User: I'd like to learn what makes a nanobody sit better on one target, a cupin from Roseburia. Here are the two starting sequences, with residues counted straight along each chain.
Target: MSTLKNLPTEKAQPLDHLIDIREHQVVSMSLSNSDHVRMTMLAFADGEDVREEEYPGDTMYVLLDGEAYIYTKDQNYLLQKGETLMIPEGISHGVKGNGAFKLMQITVTG
Starting nanobody: QVQLVESGGGLVQPGRSLRLSCAASGYAFILHSPAWYRQAPGKQRELVASINTFDKTKYADSVKGRFTISRDNGKNTVYLQMNSLKPEDTAVYYCNVGRRYYWGQGTQVTVSS

A model of the two together, with the target as the first chain:
Amino acid sequence: MSTLKNLPTEKAQPLDHLIDIREHQVVSMSLSNSDHVRMTMLAFADGEDVREEEYPGDTMYVLLDGEAYIYTKDQNYLLQKGETLMIPEGISHGVKGNGAFKLMQITVTG
Amino acid sequence: QVQLVESGGGLVQPGRSLRLSCAASGYAFILHSPAWYRQAPGKQRELVASINTFDKTKYADSVKGRFTISRDNGKNTVYLQMNSLKPEDTAVYYCNVGRRYYWGQGTQVTVSS
Repeated sequence: MSTLKNLPTEKAQPLDHLIDIREHQVVSMSLSNSDHVRMTMLAFADGEDVREEEYPGDTMYVLLDGEAYIYTKDQNYLLQKGETLMIPEGISHGVKGNGAFKLMQITVTG
Repeated sequence: QVQLVESGGGLVQPGRSLRLSCAASGYAFILHSPAWYRQAPGKQRELVASINTFDKTKYADSVKGRFTISRDNGKNTVYLQMNSLKPEDTAVYYCNVGRRYYWGQGTQVTVSS
């Protein structure tokens, strides 16, 4: 049984080409089938965001296209294409774009 | 613009079942932990059930074993299956997404003989 899904198996492709930004929407695609890992690719229109949330594990972000901020109570981190940041379990945070953007979120729980 | 649309409420006899649905649009549903709350007349709003981003569930003691929360991230929808309904379950049920940030307008559930 595969633990990854919705990823190419026959021809390599740029990761950010797997999902398209749509006006006034957040488009999402789950990439995982696991009790311990949630991998999600998302495309955000300008003005769309993720409000503050806590996740049940360490959470890694990879910026695939555009620019976005990850913000906590105390800090604000700008991510540019290709950059990554990890937020430890228990730290509430949100994501806000600087324009439209594409993001991968990976949460790993024990 | 975030919209939450609840459906499935109504009048039912004790012992029967209802299934509530809450369809979400306009935001990153898959990255949030939706919940159902209820409020009976003259009482404070109370948490009924929640489900996190790893599908772990929590329930109020009064509904454990009778109610089941679930989510379908492909449809941006959260459900509440309410079995063995009692008159004490009579309330307006509210969908919540985004840690109390986004609320639906509520759907009435009435359980009476």
How does the starting design sit?

Expert: All three binding loops take part. In CDR1, the binder's Leu31 packs among the target's Leu42, Val50 and Gln105, while His32 and Ser33 hydrogen-bond to the target's Glu53. In CDR2, Phe54 fills a pocket lined by the target's Asp35, His36, Val37, Arg38, Pro56, Thr107 and Thr109, and Asp55 forms a salt bridge with Arg38. In CDR3, Arg99 rests on the target's Glu53, and Tyr101 and Tyr102 lie on its Arg51. Structures and outcomes here are all computed, not measured: each effect comes from comparing interface scores given by a structure prediction model.

User: Start with CDR1 and CDR3 together. Is H32Y/Y101N a neutral change as far as binding goes?

Expert: No, it's predicted to be strongly detrimental, so the starting design remains the parent. His32 touches the target's Val50 and Arg51 and hydrogen-bonds to Glu53; Tyr101 packs on Arg51. With both replaced, the model finds no placement it trusts, so there are no new contacts to read, and the pair can't be separated.

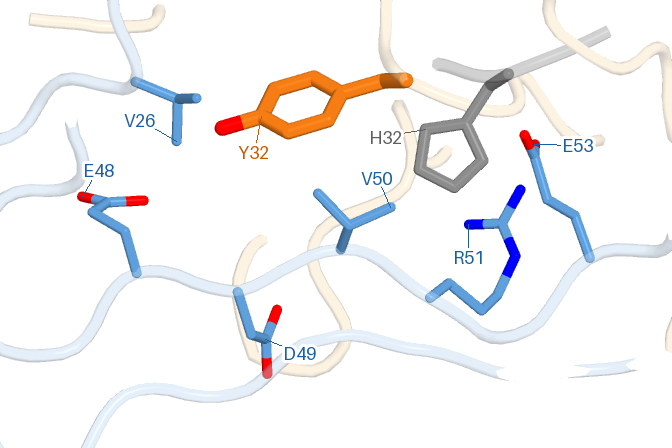
H32Y, old side chain gray and new one orange, beside the target's Val50, Arg51 and Glu53 in blue. Throughout, dashed lines are the polar contacts of just the one model drawn; the text counts only contacts that most of the models share.

User: Had the designers chosen H32Y alone, would the binder have held onto the target more firmly?

Expert: No, far less firmly, by prediction, and the parent stays. Tyrosine is larger than histidine and uncharged, and it may not fit beside Val50, Arg51 and Glu53 in this setting. Again the variant has no reliable pose, so that is only an inference.

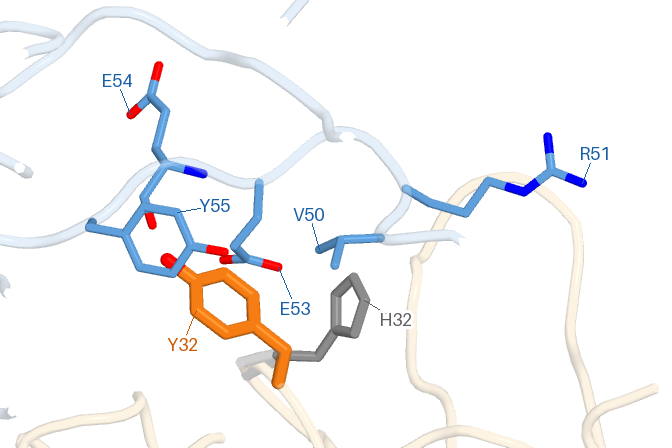
H32Y laid onto the earlier design's pose, near the target's Val50, Arg51 and Glu53.

User: Estimate whether I30H/Y101N improves, impairs, or maintains binding.

Expert: It likely impairs binding, and by a lot; the parent is unchanged. Ile30, in CDR1, packs on the target's Thr40, and Tyr101 on Arg51. The modelled complex loses its definition. Histidine is more polar than isoleucine and may suit the Thr40 contact less well, but Y101N could share the blame.

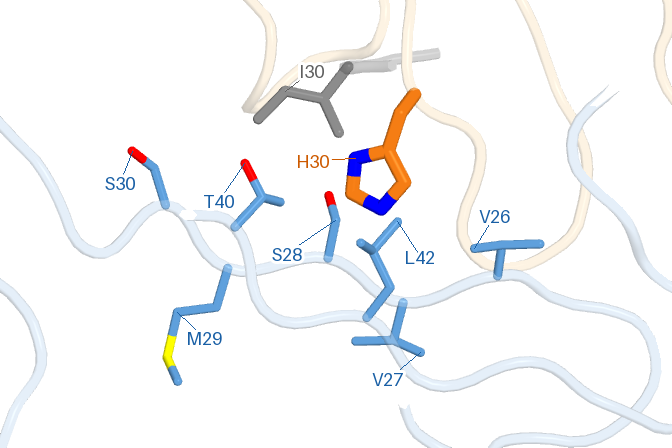
I30H laid onto the earlier design's pose, near the target's Ser28, Thr40 and Leu42.

User: What does H32Y/N52D do to binding?

Expert: It strengthens predicted binding, so this variant becomes the parent. Tyr32 now packs on the target's Val50, Arg51 and Glu53, and its side chain hydrogen-bonds to the backbone of Arg51. The old bond from His32 to Glu53 goes, as does Ser33's. In CDR2, residue 52 only grazes Pro56, as asparagine or as aspartate. H32Y does badly without N52D, so the second replacement matters, though the contacts don't show why.

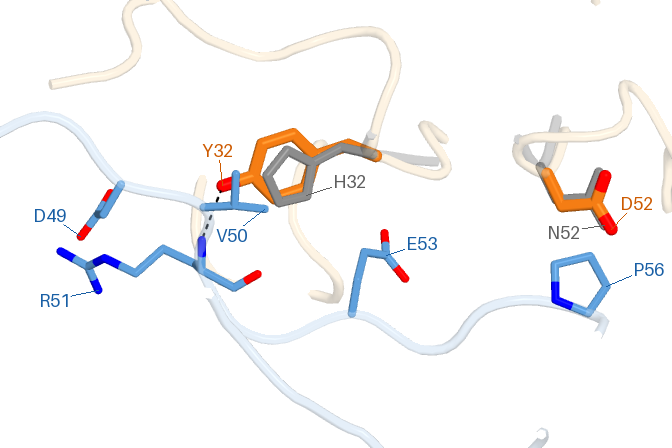
H32Y and N52D, near the target's Val50, Arg51, Glu53 and Pro56.

User: Is Y27W/Y32D, both in CDR1, a neutral change as far as binding goes?

Expert: No, it's predicted to be highly detrimental, and the parent stands. Tyr27 only brushes the target's Val26, whereas Tyr32 has the contacts just described. Neither new side chain gets a dependable position. An aspartate at 32 would bring negative charge close to the target's Glu53, a plausible source of repulsion, but Y27W isn't ruled out.

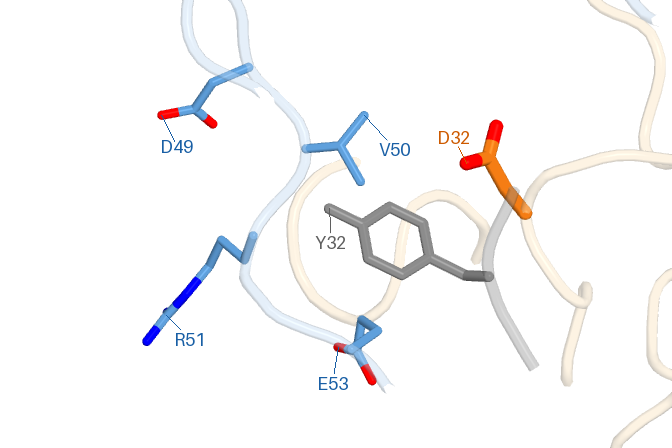
Y32D, near the target's Val50, Arg51 and Glu53.

User: Had the designers chosen A28V/Y101N, would the binder have held onto the target more firmly?

Expert: No, much less firmly, the model suggests, so the parent is kept. Ala28, in CDR1, packs on the target's Val26. Tyr101 packs on Arg51 and, in this parent, also hydrogen-bonds to Glu52. The interface can't be placed with confidence after the change. Valine's extra bulk may crowd the spot at Val26, but the two effects are entangled.

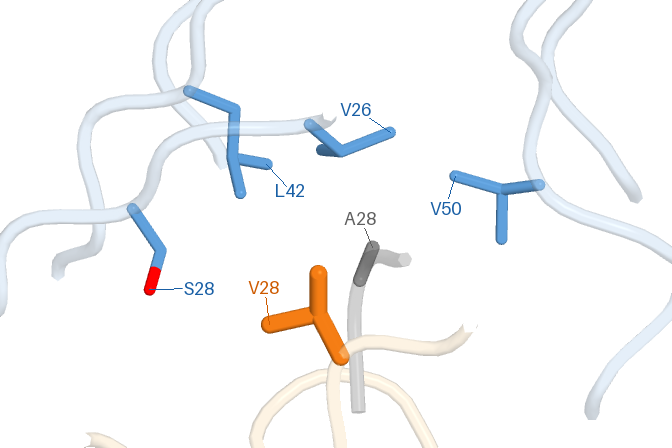
A28V, near the target's Val26, Ser28 and Leu42.

User: Estimate whether L31F/T53K improves, impairs, or maintains binding.

Expert: It likely impairs binding severely, leaving the parent in place. Leu31 packs on the target's Leu42, Val50 and Gln105, and its backbone hydrogen-bonds to Tyr55. Thr53, in CDR2, packs on Tyr55, and its backbone bonds to Arg38. No trustworthy pose survives. Lysine would add positive charge near Arg38, which may be unwelcome, but phenylalanine's size could matter as much.

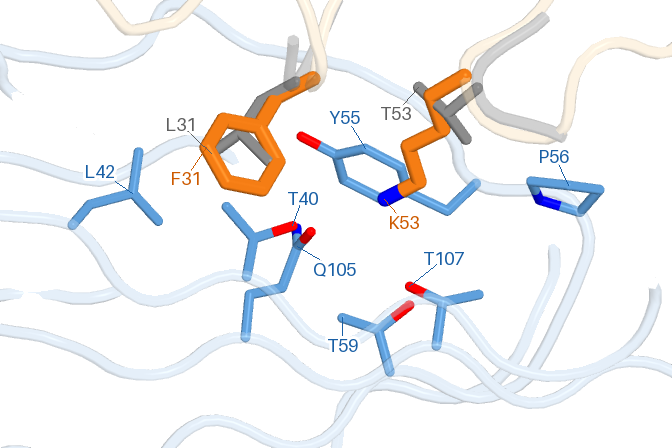
L31F and T53K laid onto the earlier design's pose, near the target's Leu42, Tyr55 and Gln105.

User: What does F54L/Y101H do to binding?

Expert: It weakens predicted binding drastically, and the parent holds. Phe54 touches seven target residues, from Asp35 to Arg38 plus Pro56, Thr107 and Thr109. Leucine is smaller and not aromatic, so it probably fills that pocket less well. The model can't settle the complex, and Y101H also disturbs the contacts with Arg51 and Glu52, so the cause stays open.

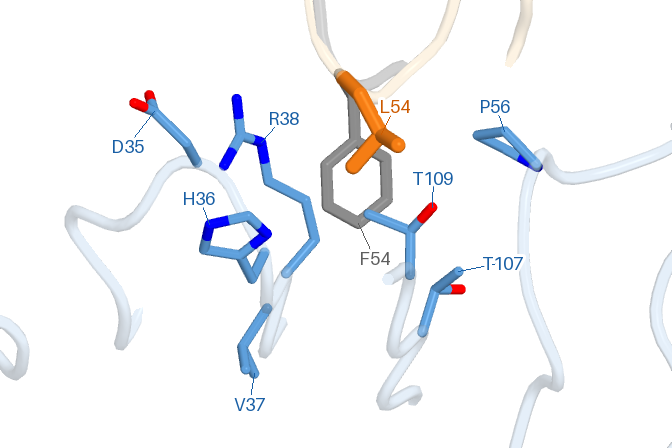
F54L laid onto the earlier design's pose, near the target's Val37, Arg38, Pro56 and Thr107.

User: Is A28G/F54L a neutral change as far as binding goes?

Expert: No, it's predicted to be very detrimental; the parent doesn't change. Ala28 loses its small methyl group next to the target's Val26, and Phe54 again gives way to leucine. The pose is too uncertain to interpret. The poorer filling of the Phe54 pocket is again a fair suspicion, not a proven cause.

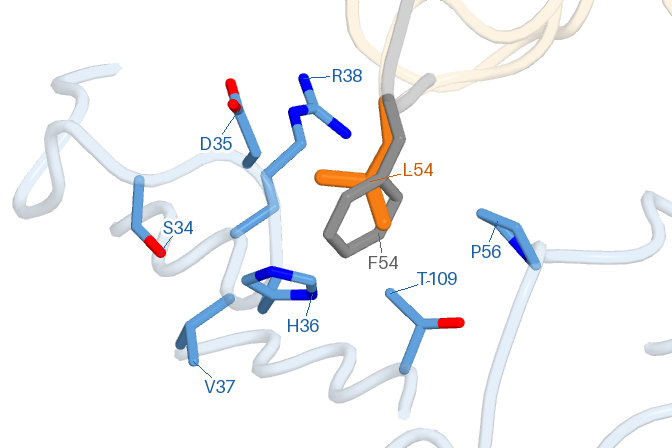
F54L, near the target's Asp35, Val37, Arg38 and Pro56.

User: Had the designers chosen P34A/Y101N, would the binder have held onto the target more firmly?

Expert: Yes, more firmly, according to the prediction, and this variant is the new parent. Residue 34, in CDR1, has no steady target contact before or after. Asn101 still packs on the target's Arg51, and its side chain hydrogen-bonds to the backbone of Glu52. Ser33 also bonds to Glu53, and Arg99 to the backbone of Glu54. Asparagine, small and polar, seems able to serve this loop, but P34A may be what makes it workable.

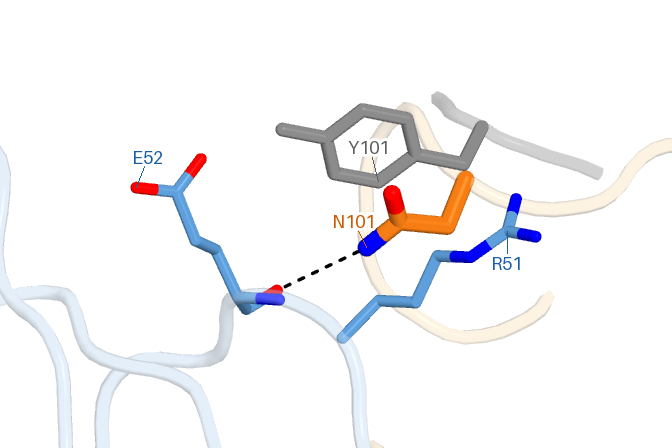
Y101N, near the target's Arg51 and Glu52.

User: Estimate whether Y27R/Y102F improves, impairs, or maintains binding.

Expert: It likely maintains binding, so the parent is retained. Arg27 gains a salt bridge with the target's Glu48 and a hydrogen bond to the backbone of His24, where Tyr27 barely met Val26. Phe102 still packs on Arg51, as Tyr102 does. Leu31, however, loses its contact with Gln105, which may offset the gain.

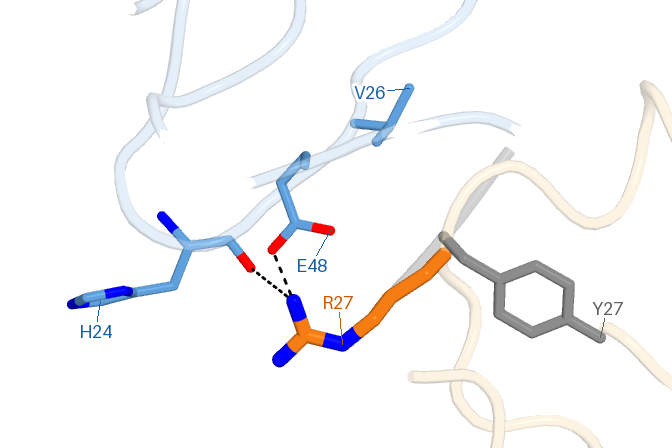
Y27R, near the target's His24, Val26 and Glu48.

User: What does G26Y do to binding?

Expert: It strengthens predicted binding, and the variant takes over as the parent. Gly26, at the start of CDR1, hardly meets the target's Glu48. Tyr26 packs on Gln25, and its backbone pairs with that of Val26. A large side chain probably adds contact where glycine has none to offer. As a single replacement, it earns the credit itself.

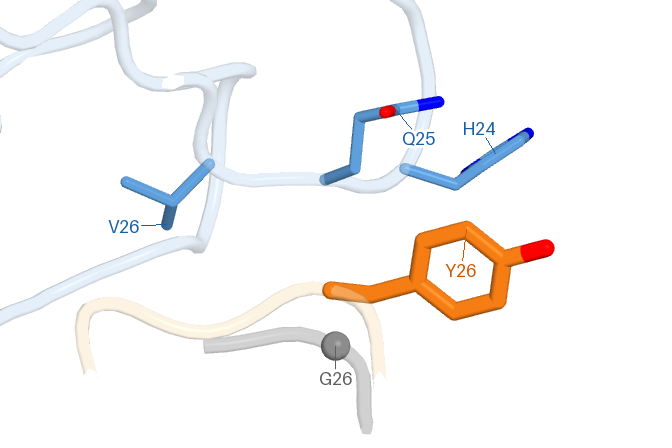
G26Y, near the target's His24, Gln25 and Val26.

User: Is G98H, in CDR3, a neutral change as far as binding goes?

Expert: No, it's predicted to be sharply detrimental, so the parent remains. Gly98 just skims the target's Glu52 and Glu53. With histidine there, the model no longer commits to a pose. The likely problem is bulk: glycine has no side chain, and histidine may not fit so close to the target.

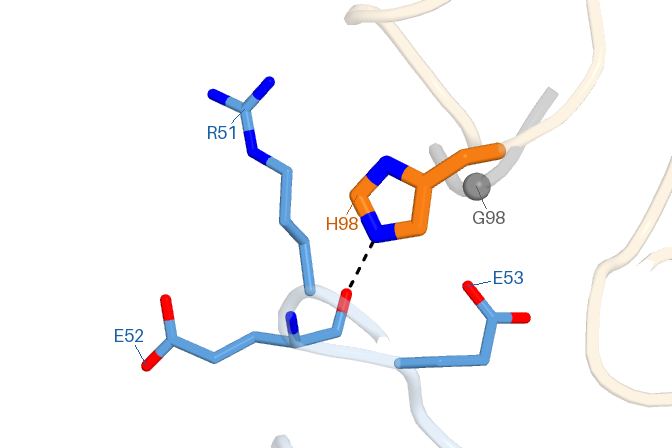
G98H, near the target's Arg51, Glu52 and Glu53.

User: Had the designers chosen L31I/D55S, would the binder have held onto the target more firmly?

Expert: No, far less firmly, on the computed evidence, and the parent is untouched. Ile31 keeps every contact of Leu31: Thr40, Leu42, Val50, Gln105 and the backbone bond to Tyr55. Ser55, in CDR2, loses the salt bridge to Arg38, since serine carries no charge. That makes D55S the likelier culprit, though Tyr26 and Ile30 also lose their contacts.

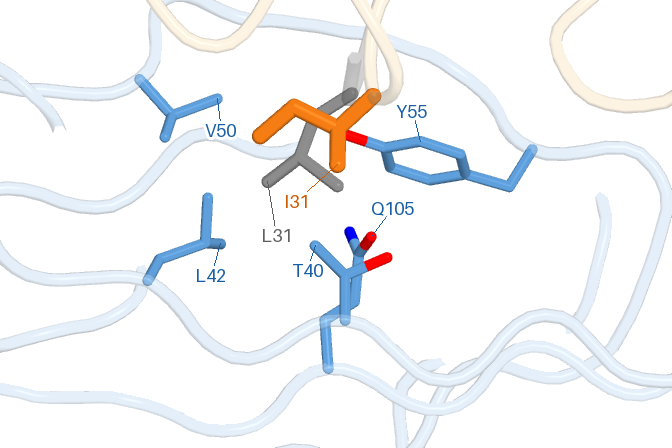
L31I, near the target's Thr40, Leu42, Val50 and Gln105.

User: Estimate whether I30N/T53Q improves, impairs, or maintains binding.

Expert: It likely impairs binding heavily, and the parent survives. Asn30 swaps packing on the target's Thr40 for a hydrogen bond to Ser28. Gln53 bonds to Glu53 and the backbone of Glu54 and still packs on Tyr55, but the backbone bond to Arg38 disappears. Tyr26 also loses its contacts. New polar bonds evidently don't make up for what goes, whichever replacement is responsible.

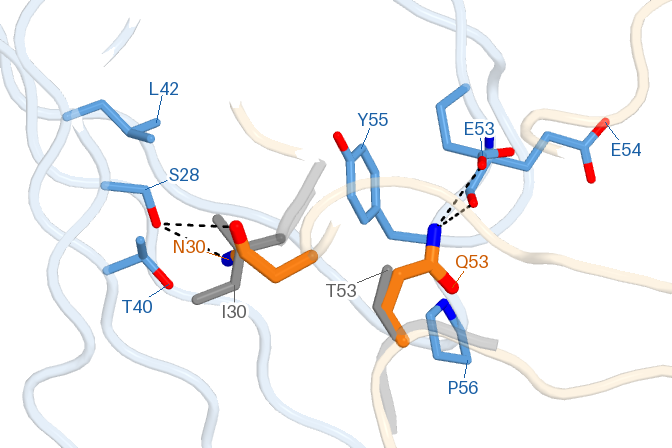
I30N and T53Q, near the target's Ser28, Thr40, Glu53 and Tyr55.

User: What does L31M do to binding?

Expert: It weakens predicted binding greatly, so the parent is kept. Met31 holds on to the target's Leu42, Val50, Gln105 and Tyr55 but loses Thr40. Elsewhere, Ile30 also leaves Thr40, Tyr26 loses its backbone pairing and Asp55 its salt bridge with Arg38. Methionine's longer, more flexible chain may fit this spot poorly.

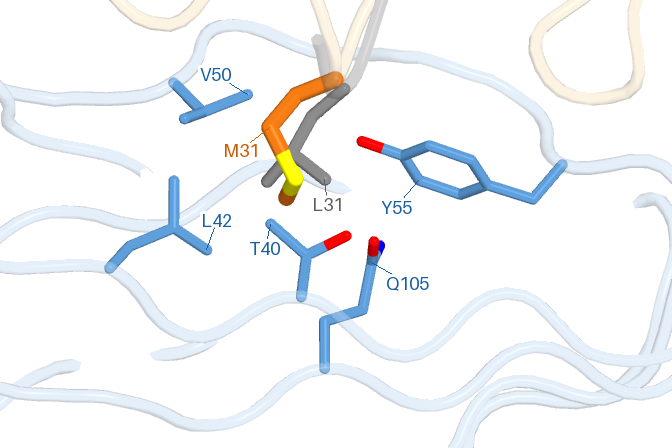
L31M, near the target's Thr40, Leu42, Val50 and Gln105.

User: Which design is the overall best, then?

Expert: The current parent, which carries G26Y, H32Y, P34A, N52D and Y101N, and is predicted to be far better than the start.
Final nanobody: QVQLVESGGGLVQPGRSLRLSCAASYYAFILYSAAWYRQAPGKQRELVASIDTFDKTKYADSVKGRFTISRDNGKNTVYLQMNSLKPEDTAVYYCNVGRRNYWGQGTQVTVSS

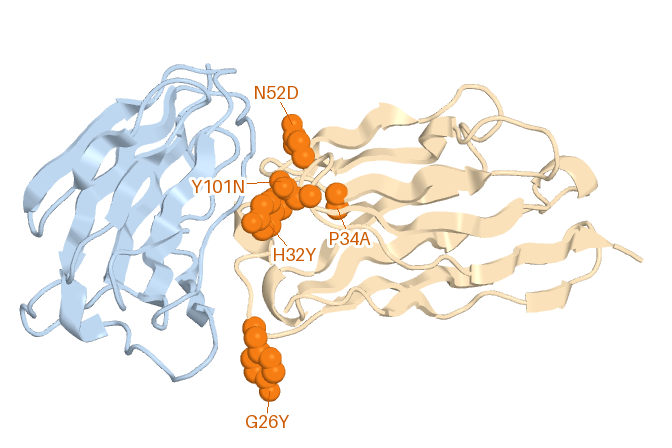
The whole final complex, target pale blue and nanobody pale orange, with the changed side chains as orange spheres.

User: What does this target want from a binder?

Expert: The predictions favor a greasy, well-shaped core with charge matched around it. Position 31 wants leucine: methionine fails alone, and phenylalanine and isoleucine fail in pairs. Position 54 appears to want phenylalanine for its pocket, and position 30 a greasy isoleucine on Thr40, though their replacements were only tried in pairs. Position 55 probably needs an acid for Arg38. Position 53 is best left as threonine, with its backbone bonded to Arg38.

Around Arg51, tyrosine suits position 32 when aspartate is at 52, and an aromatic suits 102. Asparagine works at 101 alongside alanine at 34, but not in the other pairs tried. Arg99 suits the acidic stretch at Glu53 and Glu54. Tyrosine at 26 adds contact at the edge, and position 98 should stay glycine. What to avoid is bulk at 98, probably negative charge at 32 near Glu53, and trading the packed core for new polar bonds.